Mutating a nanobody against a bacterial hydrolase

The target was a bacterial hydrolase, and the sequence shown may be only one domain of it. The site in question was a surface of helices, short strands and loops, with a mixture of aromatic, aliphatic and charged side chains. The binder was a 119-residue nanobody (VHH). None of these nanobodies was made or assayed, so the structures and binding effects are all computed predictions.

Target sequence: MIKTLLIDIGGVLLTNGWDRHERAKAIEHFGLEPEEFAMRHEMAFEEHEVGRITLDQYLDRAVFYKPRTFTCPEFKEFMFAQSAELPDMIAFIKELKAKHGLVVAAVSNEGRELQQFRIKKFKMEEYIDSFLISSFLFWRKPGETIFQIALDVTQSNPAETVFIDNLKLSVEVATTLGIHGVHHVDVASTRAKLAELGLSL

Starting nanobody: EVQLVESGGGVVQPGGSLRLSCAASGSIFIINLSAWYRQAPGKQRELVALITNKGRINSADSVKGRFTISRVNAKDTVYLQMNSLRPEDTALYYCYMIVKIGRPFKEYWGQGTLVTVSS

The predicted pose of the binder on its target:
Amino acid sequence: MIKTLLIDIGGVLLTNGWDRHERAKAIEHFGLEPEEFAMRHEMAFEEHEVGRITLDQYLDRAVFYKPRTFTCPEFKEFMFAQSAELPDMIAFIKELKAKHGLVVAAVSNEGRELQQFRIKKFKMEEYIDSFLISSFLFWRKPGETIFQIALDVTQSNPAETVFIDNLKLSVEVATTLGIHGVHHVDVASTRAKLAELGLSL
Amino acid sequence: EVQLVESGGGVVQPGGSLRLSCAASGSIFIINLSAWYRQAPGKQRELVALITNKGRINSADSVKGRFTISRVNAKDTVYLQMNSLRPEDTALYYCYMIVKIGRPFKEYWGQGTLVTVSS
Repeated sequence: MIKTLLIDIGGVLLTNGWDRHERAKAIEHFGLEPEEFAMRHEMAFEEHEVGRITLDQYLDRAVFYKPRTFTCPEFKEFMFAQSAELPDMIAFIKELKAKHGLVVAAVSNEGRELQQFRIKKFKMEEYIDSFLISSFLFWRKPGETIFQIALDVTQSNPAETVFIDNLKLSVEVATTLGIHGVHHVDVASTRAKLAELGLSL
Repeated sequence: EVQLVESGGGVVQPGGSLRLSCAASGSIFIINLSAWYRQAPGKQRELVALITNKGRINSADSVKGRFTISRVNAKDTVYLQMNSLRPEDTALYYCYMIVKIGRPFKEYWGQGTLVTVSS
């Protein structure tokens, strides 16, 4: 019987925080150098995502490596404005949690500042019991460690745990630990897969 | 109504040692995760070390081999043994816990204890 739901945030409950789509919008809006920005992002973003460098340090390396006509606060405002709820999935998870009495924990890769902003803005504490965030813990998906911490914190047996994520590799890693992996594509398909695990509405 | 109280901070010379402790009090059922964070002036708060209710430990690379987090079984106290201290370890050190007091799980922060490493 499933007792615990581990769930990604970006691409599942909210839009992605700072993935290629969001970065493409910033490139166009600010006139960034696409190839150089992409390379600098790849060199720096993982350190930021696991909390080893601040957002300002990341942006200094990826964006403000040369003088700009816009400021760091202006860039952050645009960056943070990309976040939006995915309300159909949020409504589904809230109903599922209530019906089955689930413990719900987020397991998410994201920089500290953006994720703190998103949790507060979208009031995610209303339906998520615990936040296991890569930048808070120094570990990220698809590494096994963040999943093991999530099981410890929620006091969960892997066989009674489901993990929902839109990234296949993270789902595969969770599955190797005995967690029921669900690769999220859309609400309808995720609903069907969860029903097969006994989590019907 | 959980309160976290840190102690053991102070001024120490480089190469010295300190032992921080954090006592939790109040209506606590289970402590699922305990951690030490630190914040140097003008810097972001960063994780130093954590220990889970299953004894899983992790530490920041900058303190591995020098700092050890521990807890006493069946106690509401977590410790940070800090050896070979360096000036860059100067910071306000915060205790952090994820506890179960029913549903949902709750996060608590201590007030912090100052560690100053100066020659």

Numbering runs straight along each chain and follows no antibody scheme. Each mutant was built on the best design up to that point, called the parent, and compared with it. Mutations are always in the nanobody. The starting design could not be placed reliably on the target, so its residues had no contacts that could be trusted.

1. Thr52Glu + Pro104Lys put an acid in CDR2 and a base in CDR3, replacing residues with no established contacts. The pair appeared to impair predicted binding, and the parent was kept. The mutant had no dependable binding mode either, so the loss could not be traced to one mutation.

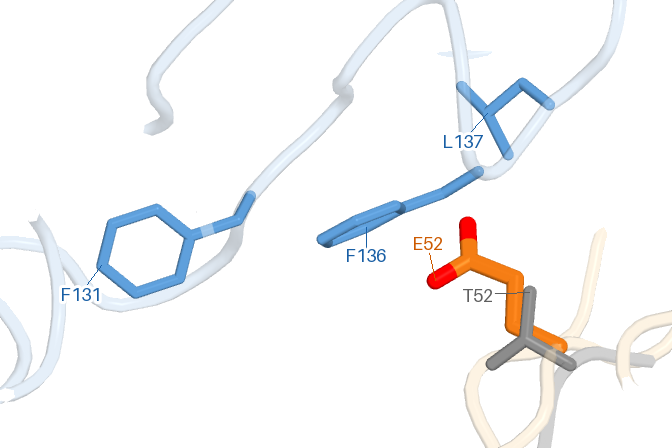
Thr52Glu near target Phe131, Phe136 and Leu137, with the parent laid onto the mutant's pose (in the close-ups, the old side chain is gray, the new one orange and the target blue). Only one of the repeated predictions is pictured each time, with dashes for its possible hydrogen bonds; a bond that most other predictions lack is treated as absent in the text.

2. Asn32Tyr + Asn53Gln enlarged asparagines in CDR1 and CDR2, neither of which had a known partner. Once these mutations were made, the modelled interaction was undermined, and they were dropped. The placement stayed uncertain, leaving no contacts to explain the result.

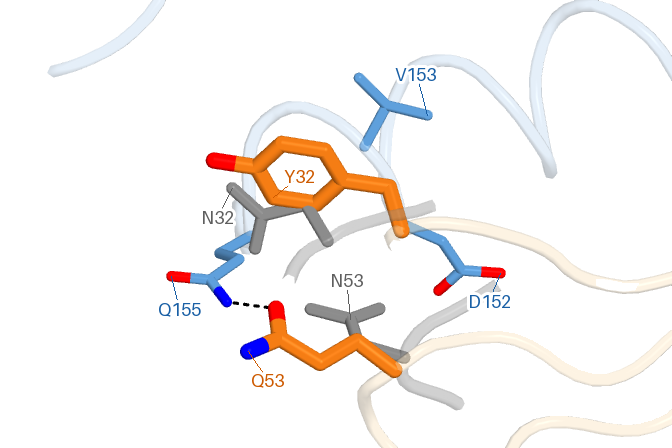
Asn32Tyr + Asn53Gln with target Asp152, Val153 and Gln155.

3. Leu33Phe swapped an aliphatic CDR1 residue, whose contacts were unknown, for an aromatic one. Predicted binding deteriorated versus the parent, so leucine stayed. A rigid ring may have fitted less easily here, but the model was too uncertain to show it.

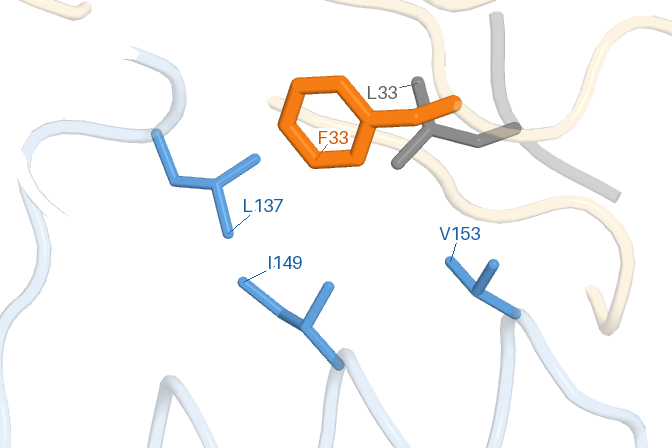
Leu33Phe with target Leu137, Ile149 and Val153.

4. Leu33Val + Phe105His shortened the same leucine and put a more polar ring in CDR3, where Phe105 also had no defined contacts. Against the parent, this mutant likely lost on predicted binding and was set aside. It did not dock convincingly, and either mutation could have been responsible.

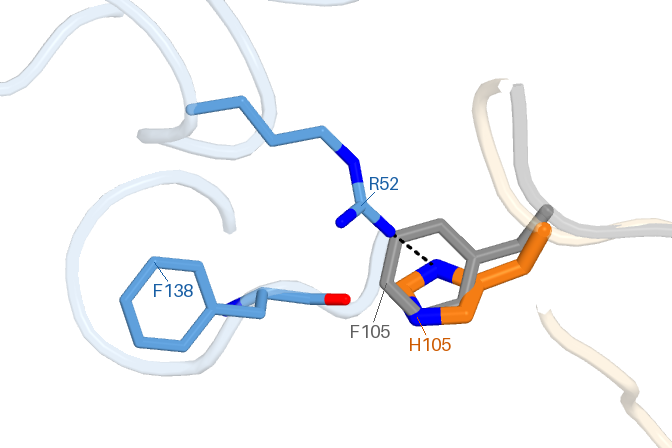
Phe105His near target Arg52 and Phe138, with the parent laid onto the mutant's pose.

5. Leu50Ser replaced a hydrophobic CDR2 side chain, not yet tied to any target residue, with a small hydroxyl. The nanobody was expected to bind less avidly than the parent, which was retained. No reliable complex emerged, though the loss of nonpolar surface was a plausible cause.

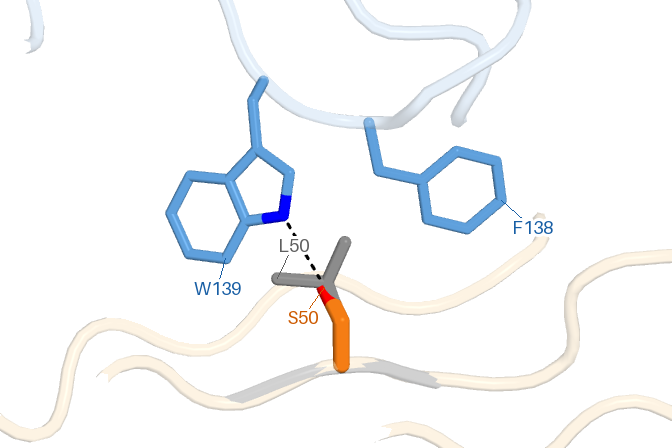
Leu50Ser near target Phe138 and Trp139, with the parent laid onto the mutant's pose.

6. Ile98Arg put a long, charged side chain in CDR3 in place of an isoleucine with no assigned partner. It appeared to weaken computed binding and was not kept. The binding mode remained unresolved. Arginine is costly to bury without an acid nearby, which may have counted against it.

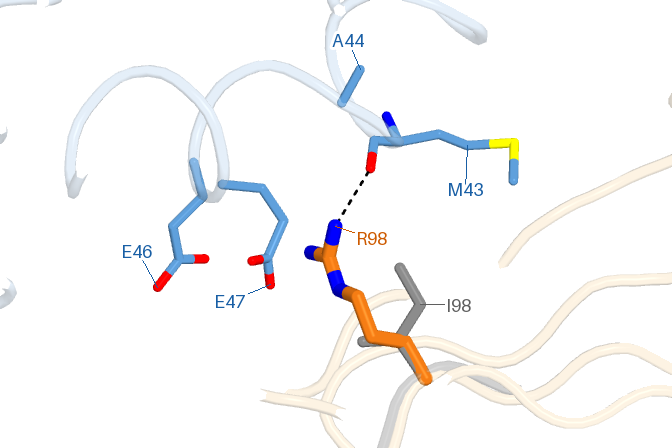
Ile98Arg near target Met43, Ala44, Glu46 and Glu47, with the parent laid onto the mutant's pose.

7. Phe105Ser removed the CDR3 ring, whose contacts were still undefined. With this mutation, the predicted interaction was preserved at about the parent's level, and the parent stayed. Ser105 formed a main-chain hydrogen bond with the backbone of target Asp129. Such a bond needs no particular side chain, and it brought no net gain here.

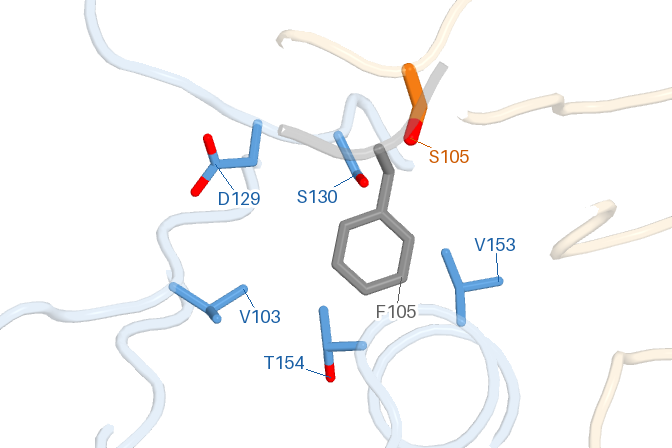
Phe105Ser with target Val103, Asp129, Ser130, Val153 and Thr154.

8. Leu50Asp + Thr52Glu placed acids close together in CDR2, at positions still without known contacts. Computed binding fell below the parent's, and both were discarded. There was again no trustworthy pose to interpret. Both mutants carrying Glu52 had now lost, though neither tested it alone.

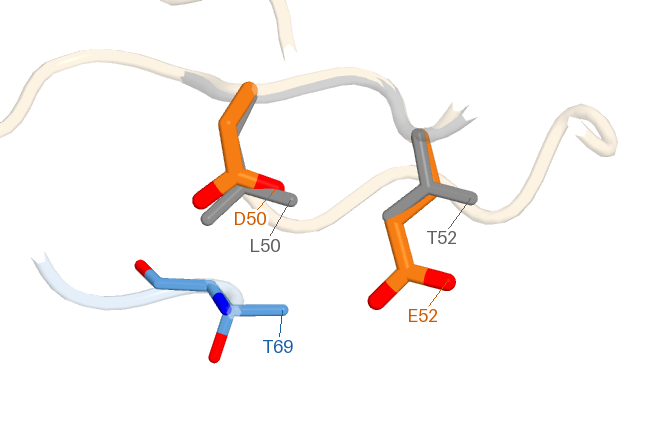
Leu50Asp + Thr52Glu near target Thr69, with the parent laid onto the mutant's pose.

9. Lys54Arg + Pro104Lys exchanged one base for another in CDR2 and revisited the CDR3 lysine, with neither old residue reliably placed. The pair likely won on predicted binding and became the new parent. Arg54 packed against target Asp152 and Gln155, formed a salt bridge with Asp152 and hydrogen-bonded to the backbone of Ser156. Its guanidinium group can donate hydrogen bonds in more directions than a lysine amine, which may have helped fix the pose. Lys104 lay near the like-charged target Lys97. The two mutations' shares of the gain could not be separated.

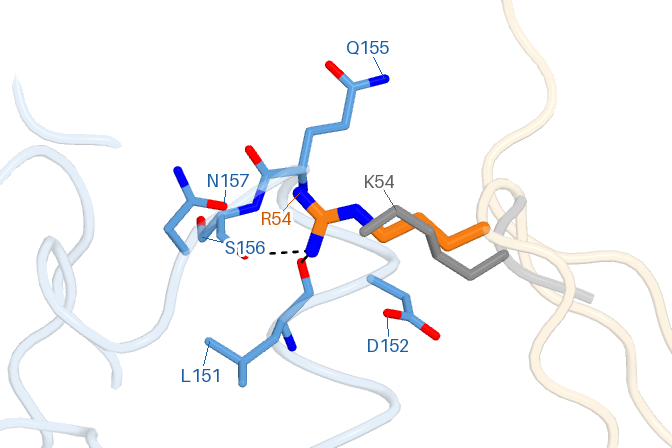
Lys54Arg with target Leu151, Asp152, Gln155, Ser156 and Asn157.

10. Ile30Ser trimmed a CDR1 residue that had only grazed target Gln155. The mutant was expected to bind more avidly than the parent and was carried forward. Ser30 made no lasting contact, and nanobody Asn32 lost its hydrogen bond to Gln155, so the contacts did not explain the gain. A largely exposed position may simply have suited a small polar residue better.

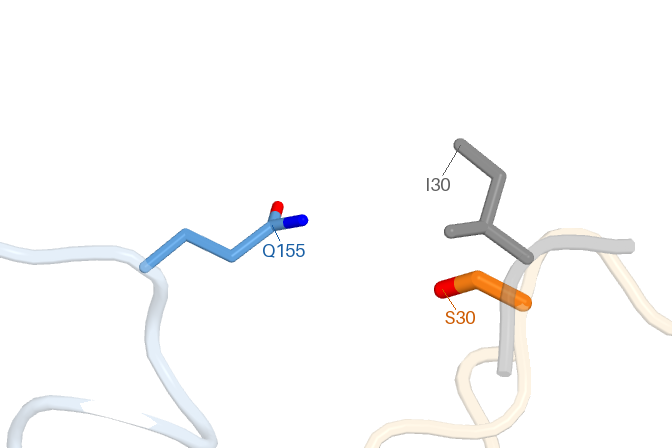
Ile30Ser with target Gln155.

11. Arg56Thr + Glu107Gln neutralized two charges. In CDR2, Arg56 had packed against target Gln148 and paired with Asp152, while in CDR3, Glu107 had paired with target Arg112 and rested on Phe136. The mutations appeared to have no real effect on predicted binding, so the parent stood. Thr56 hydrogen-bonded to Asp152, Gln107 just brushed Phe136, and nanobody Arg54 lost its own salt bridge to Asp152. These ion pairs may have been worth little overall, as is common near solvent, or the two mutations may have offset each other.

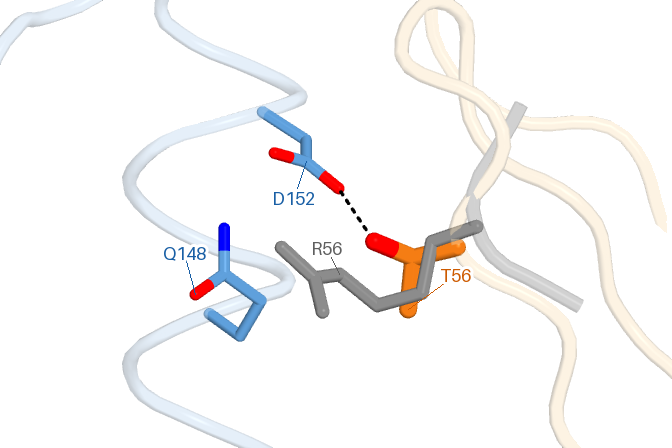
Arg56Thr with target Gln148 and Asp152.

12. Leu50Phe + Glu107Leu changed a leucine that had lightly touched target Trp139 and Ile149, along with the glutamate that contacted Arg112 and Phe136. Once both were in place, the modelled interaction was strengthened, and this became the parent. Phe50 packed against target Trp139, Thr145 and Ile149. Leu107 stayed on Phe136 without the salt bridge, and nanobody Leu33 eased away from target Val153. The ring probably filled space that leucine had barely reached, and a nonpolar residue at 107 suited its aromatic neighbour, but neither was tested alone.

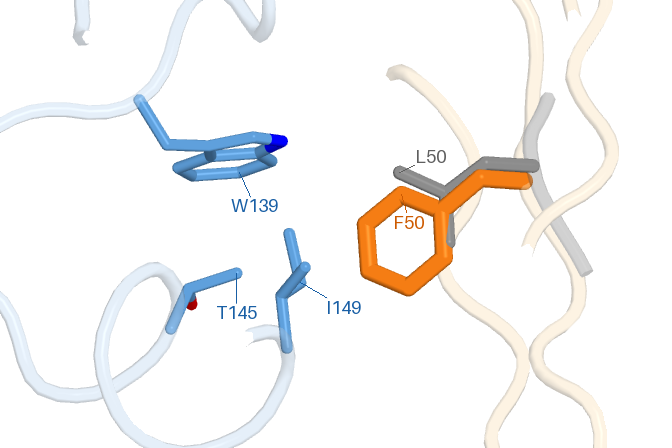
Leu50Phe with target Trp139, Thr145 and Ile149.

13. Leu33Asp + Lys104Leu added a charge in CDR1 and removed one from CDR3. Leu33 had skimmed target Leu137 and Val153. Lys104, though close to target Lys97, had formed a salt bridge with Asp129 and hydrogen bonds to the backbone of Glu125 and Ile128. Predicted binding deteriorated sharply, and the mutant was rejected. It no longer had a credible pose. Leucine could not supply the amine's polar bonds, and aspartate would be poorly solvated beside hydrophobic residues, so either or both could have done the damage.

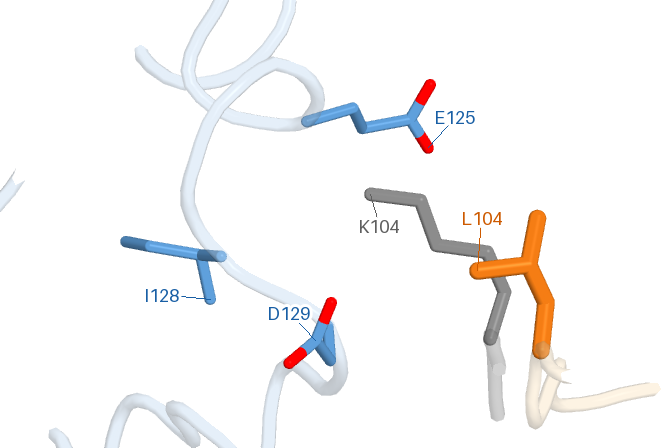
Lys104Leu with target Glu125, Ile128 and Asp129, the mutant being laid onto the parent's pose.

14. Arg56Leu + Phe105Leu replaced the arginine contacting target Gln148 and Asp152, and a ring that had packed against target Asp129, Ser130, Val153 and Thr154. Phe105 had also made a main-chain hydrogen bond with Asp129. Against the parent, the pair likely lost on computed binding and was dropped. Leu56 kept only the packing on Gln148, and Leu105 reached only Ser130 and Val153. Nanobody Leu33 regained its packing on Val153, but Arg54 lost a hydrogen bond to the backbone of target Leu151. Thinner packing and lost polar bonds were plausible causes, although the earlier tie with Ser105, in a different parent, cautioned against blaming the ring's loss alone.

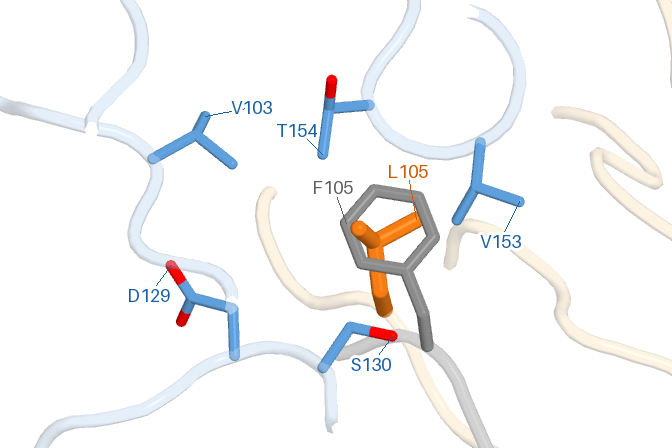
Phe105Leu with target Val103, Asp129, Ser130, Val153 and Thr154.

15. Arg56Asn + Asn58His altered the same arginine, with its contacts to Gln148 and Asp152, and a CDR2 asparagine that lay against target Trp139. This nanobody was predicted to bind less avidly than the parent and was not kept. Asn56 hydrogen-bonded to Asp152, and His58 still packed on Trp139. Thr56 had made a similar trade in a mutant that tied, so the missing salt bridge was not a sufficient explanation, and histidine may have been a poorer fit.

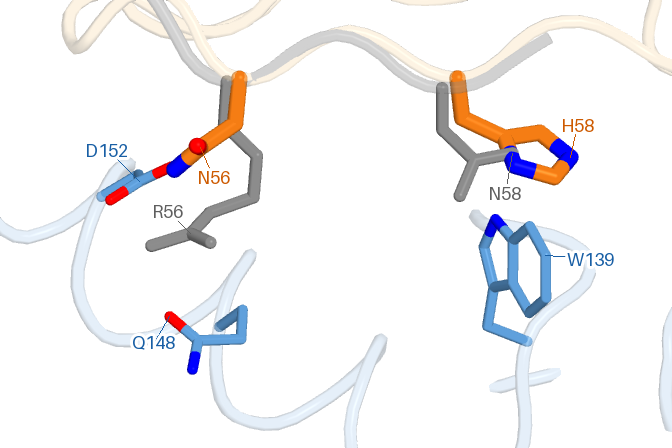
Arg56Asn + Asn58His with target Trp139, Gln148 and Asp152.

16. Phe29Asn + Asn32Gly changed two CDR1 residues. Phe29 had no persistent target contact, while Asn32 had packed on target Val153 and hydrogen-bonded to its backbone. The pair appeared to improve predicted binding greatly and was adopted. Asn29 remained off the target, and Gly32 only grazed Val153. The new contacts arose in the framework, where nanobody Arg45 packed against target Arg52 and hydrogen-bonded to the backbone of Gly51 and Arg52. A less bulky, more flexible CDR1 may have let the whole domain settle differently, though that was only an inference about the pair.

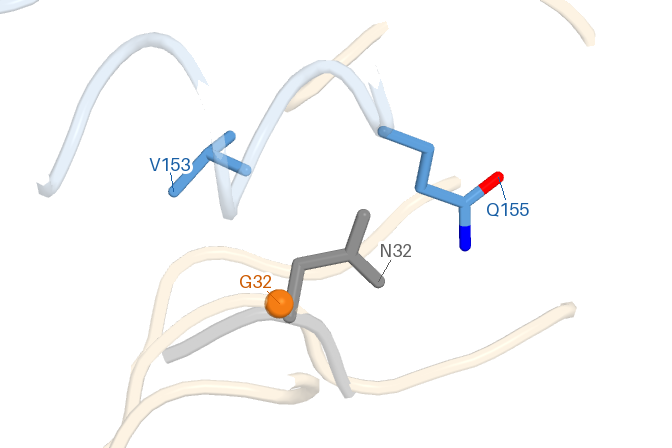
Asn32Gly with target Val153 and Gln155.

The best design overall was mutant 16, which carried Phe29Asn + Ile30Ser + Asn32Gly + Leu50Phe + Lys54Arg + Pro104Lys + Glu107Leu. Its predicted binding was far better than the starting nanobody's, and its interface was modelled with confidence.

Final nanobody: EVQLVESGGGVVQPGGSLRLSCAASGSINSIGLSAWYRQAPGKQRELVAFITNRGRINSADSVKGRFTISRVNAKDTVYLQMNSLRPEDTALYYCYMIVKIGRKFKLYWGQGTLVTVSS

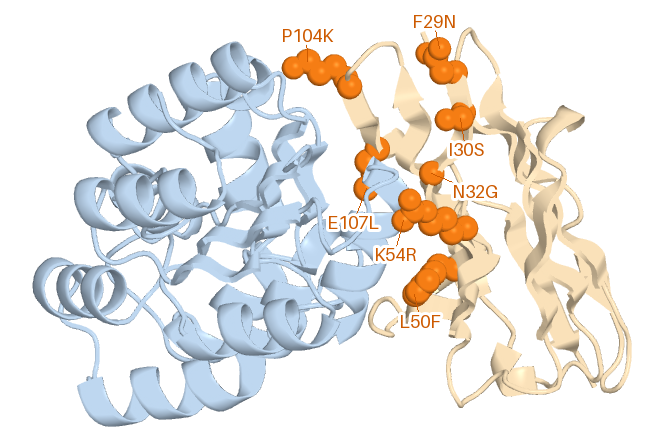
The whole final complex, with the target pale blue, the nanobody pale orange and the side chains that differ from the start as orange spheres.

The predictions favored broad hydrophobic cover of the target's stretch from Phe136 to Trp139. Nanobody Phe50, Leu47 and Asn58 met Trp139, while Tyr37, Leu47 and Tyr96 met Phe138, and Leu107 and Trp109 covered Phe136. Nearby, nanobody Ile98 and Phe105 packed on target Val153. The framework mattered in the model too, with Gln44 hydrogen-bonding to target Glu47 and Arg45 to the backbone of Gly51 and Arg52.

Around that core, the predictions favored hydrogen-bond donors and positive charge facing the target's acids. Target Asp152 was engaged by nanobody Thr52, Asn53, Arg54 and Arg56, with some latitude at 56, where threonine featured in a tie. Target Asp129 paired with Lys104 and with the backbone of Phe105. In CDR1, the favored residues at 29, 30 and 32 were small or polar and made little or no contact.

The predictions argued against serine at 50 and arginine at 98, both of which ended up as hydrophobic contacts, and against replacing Leu33, since every mutant that did so lost. Acids at 50 or 52 and leucine at 56, 104 or 105 also appeared only in losing mutants, but always beside a second mutation, so those warnings were less certain.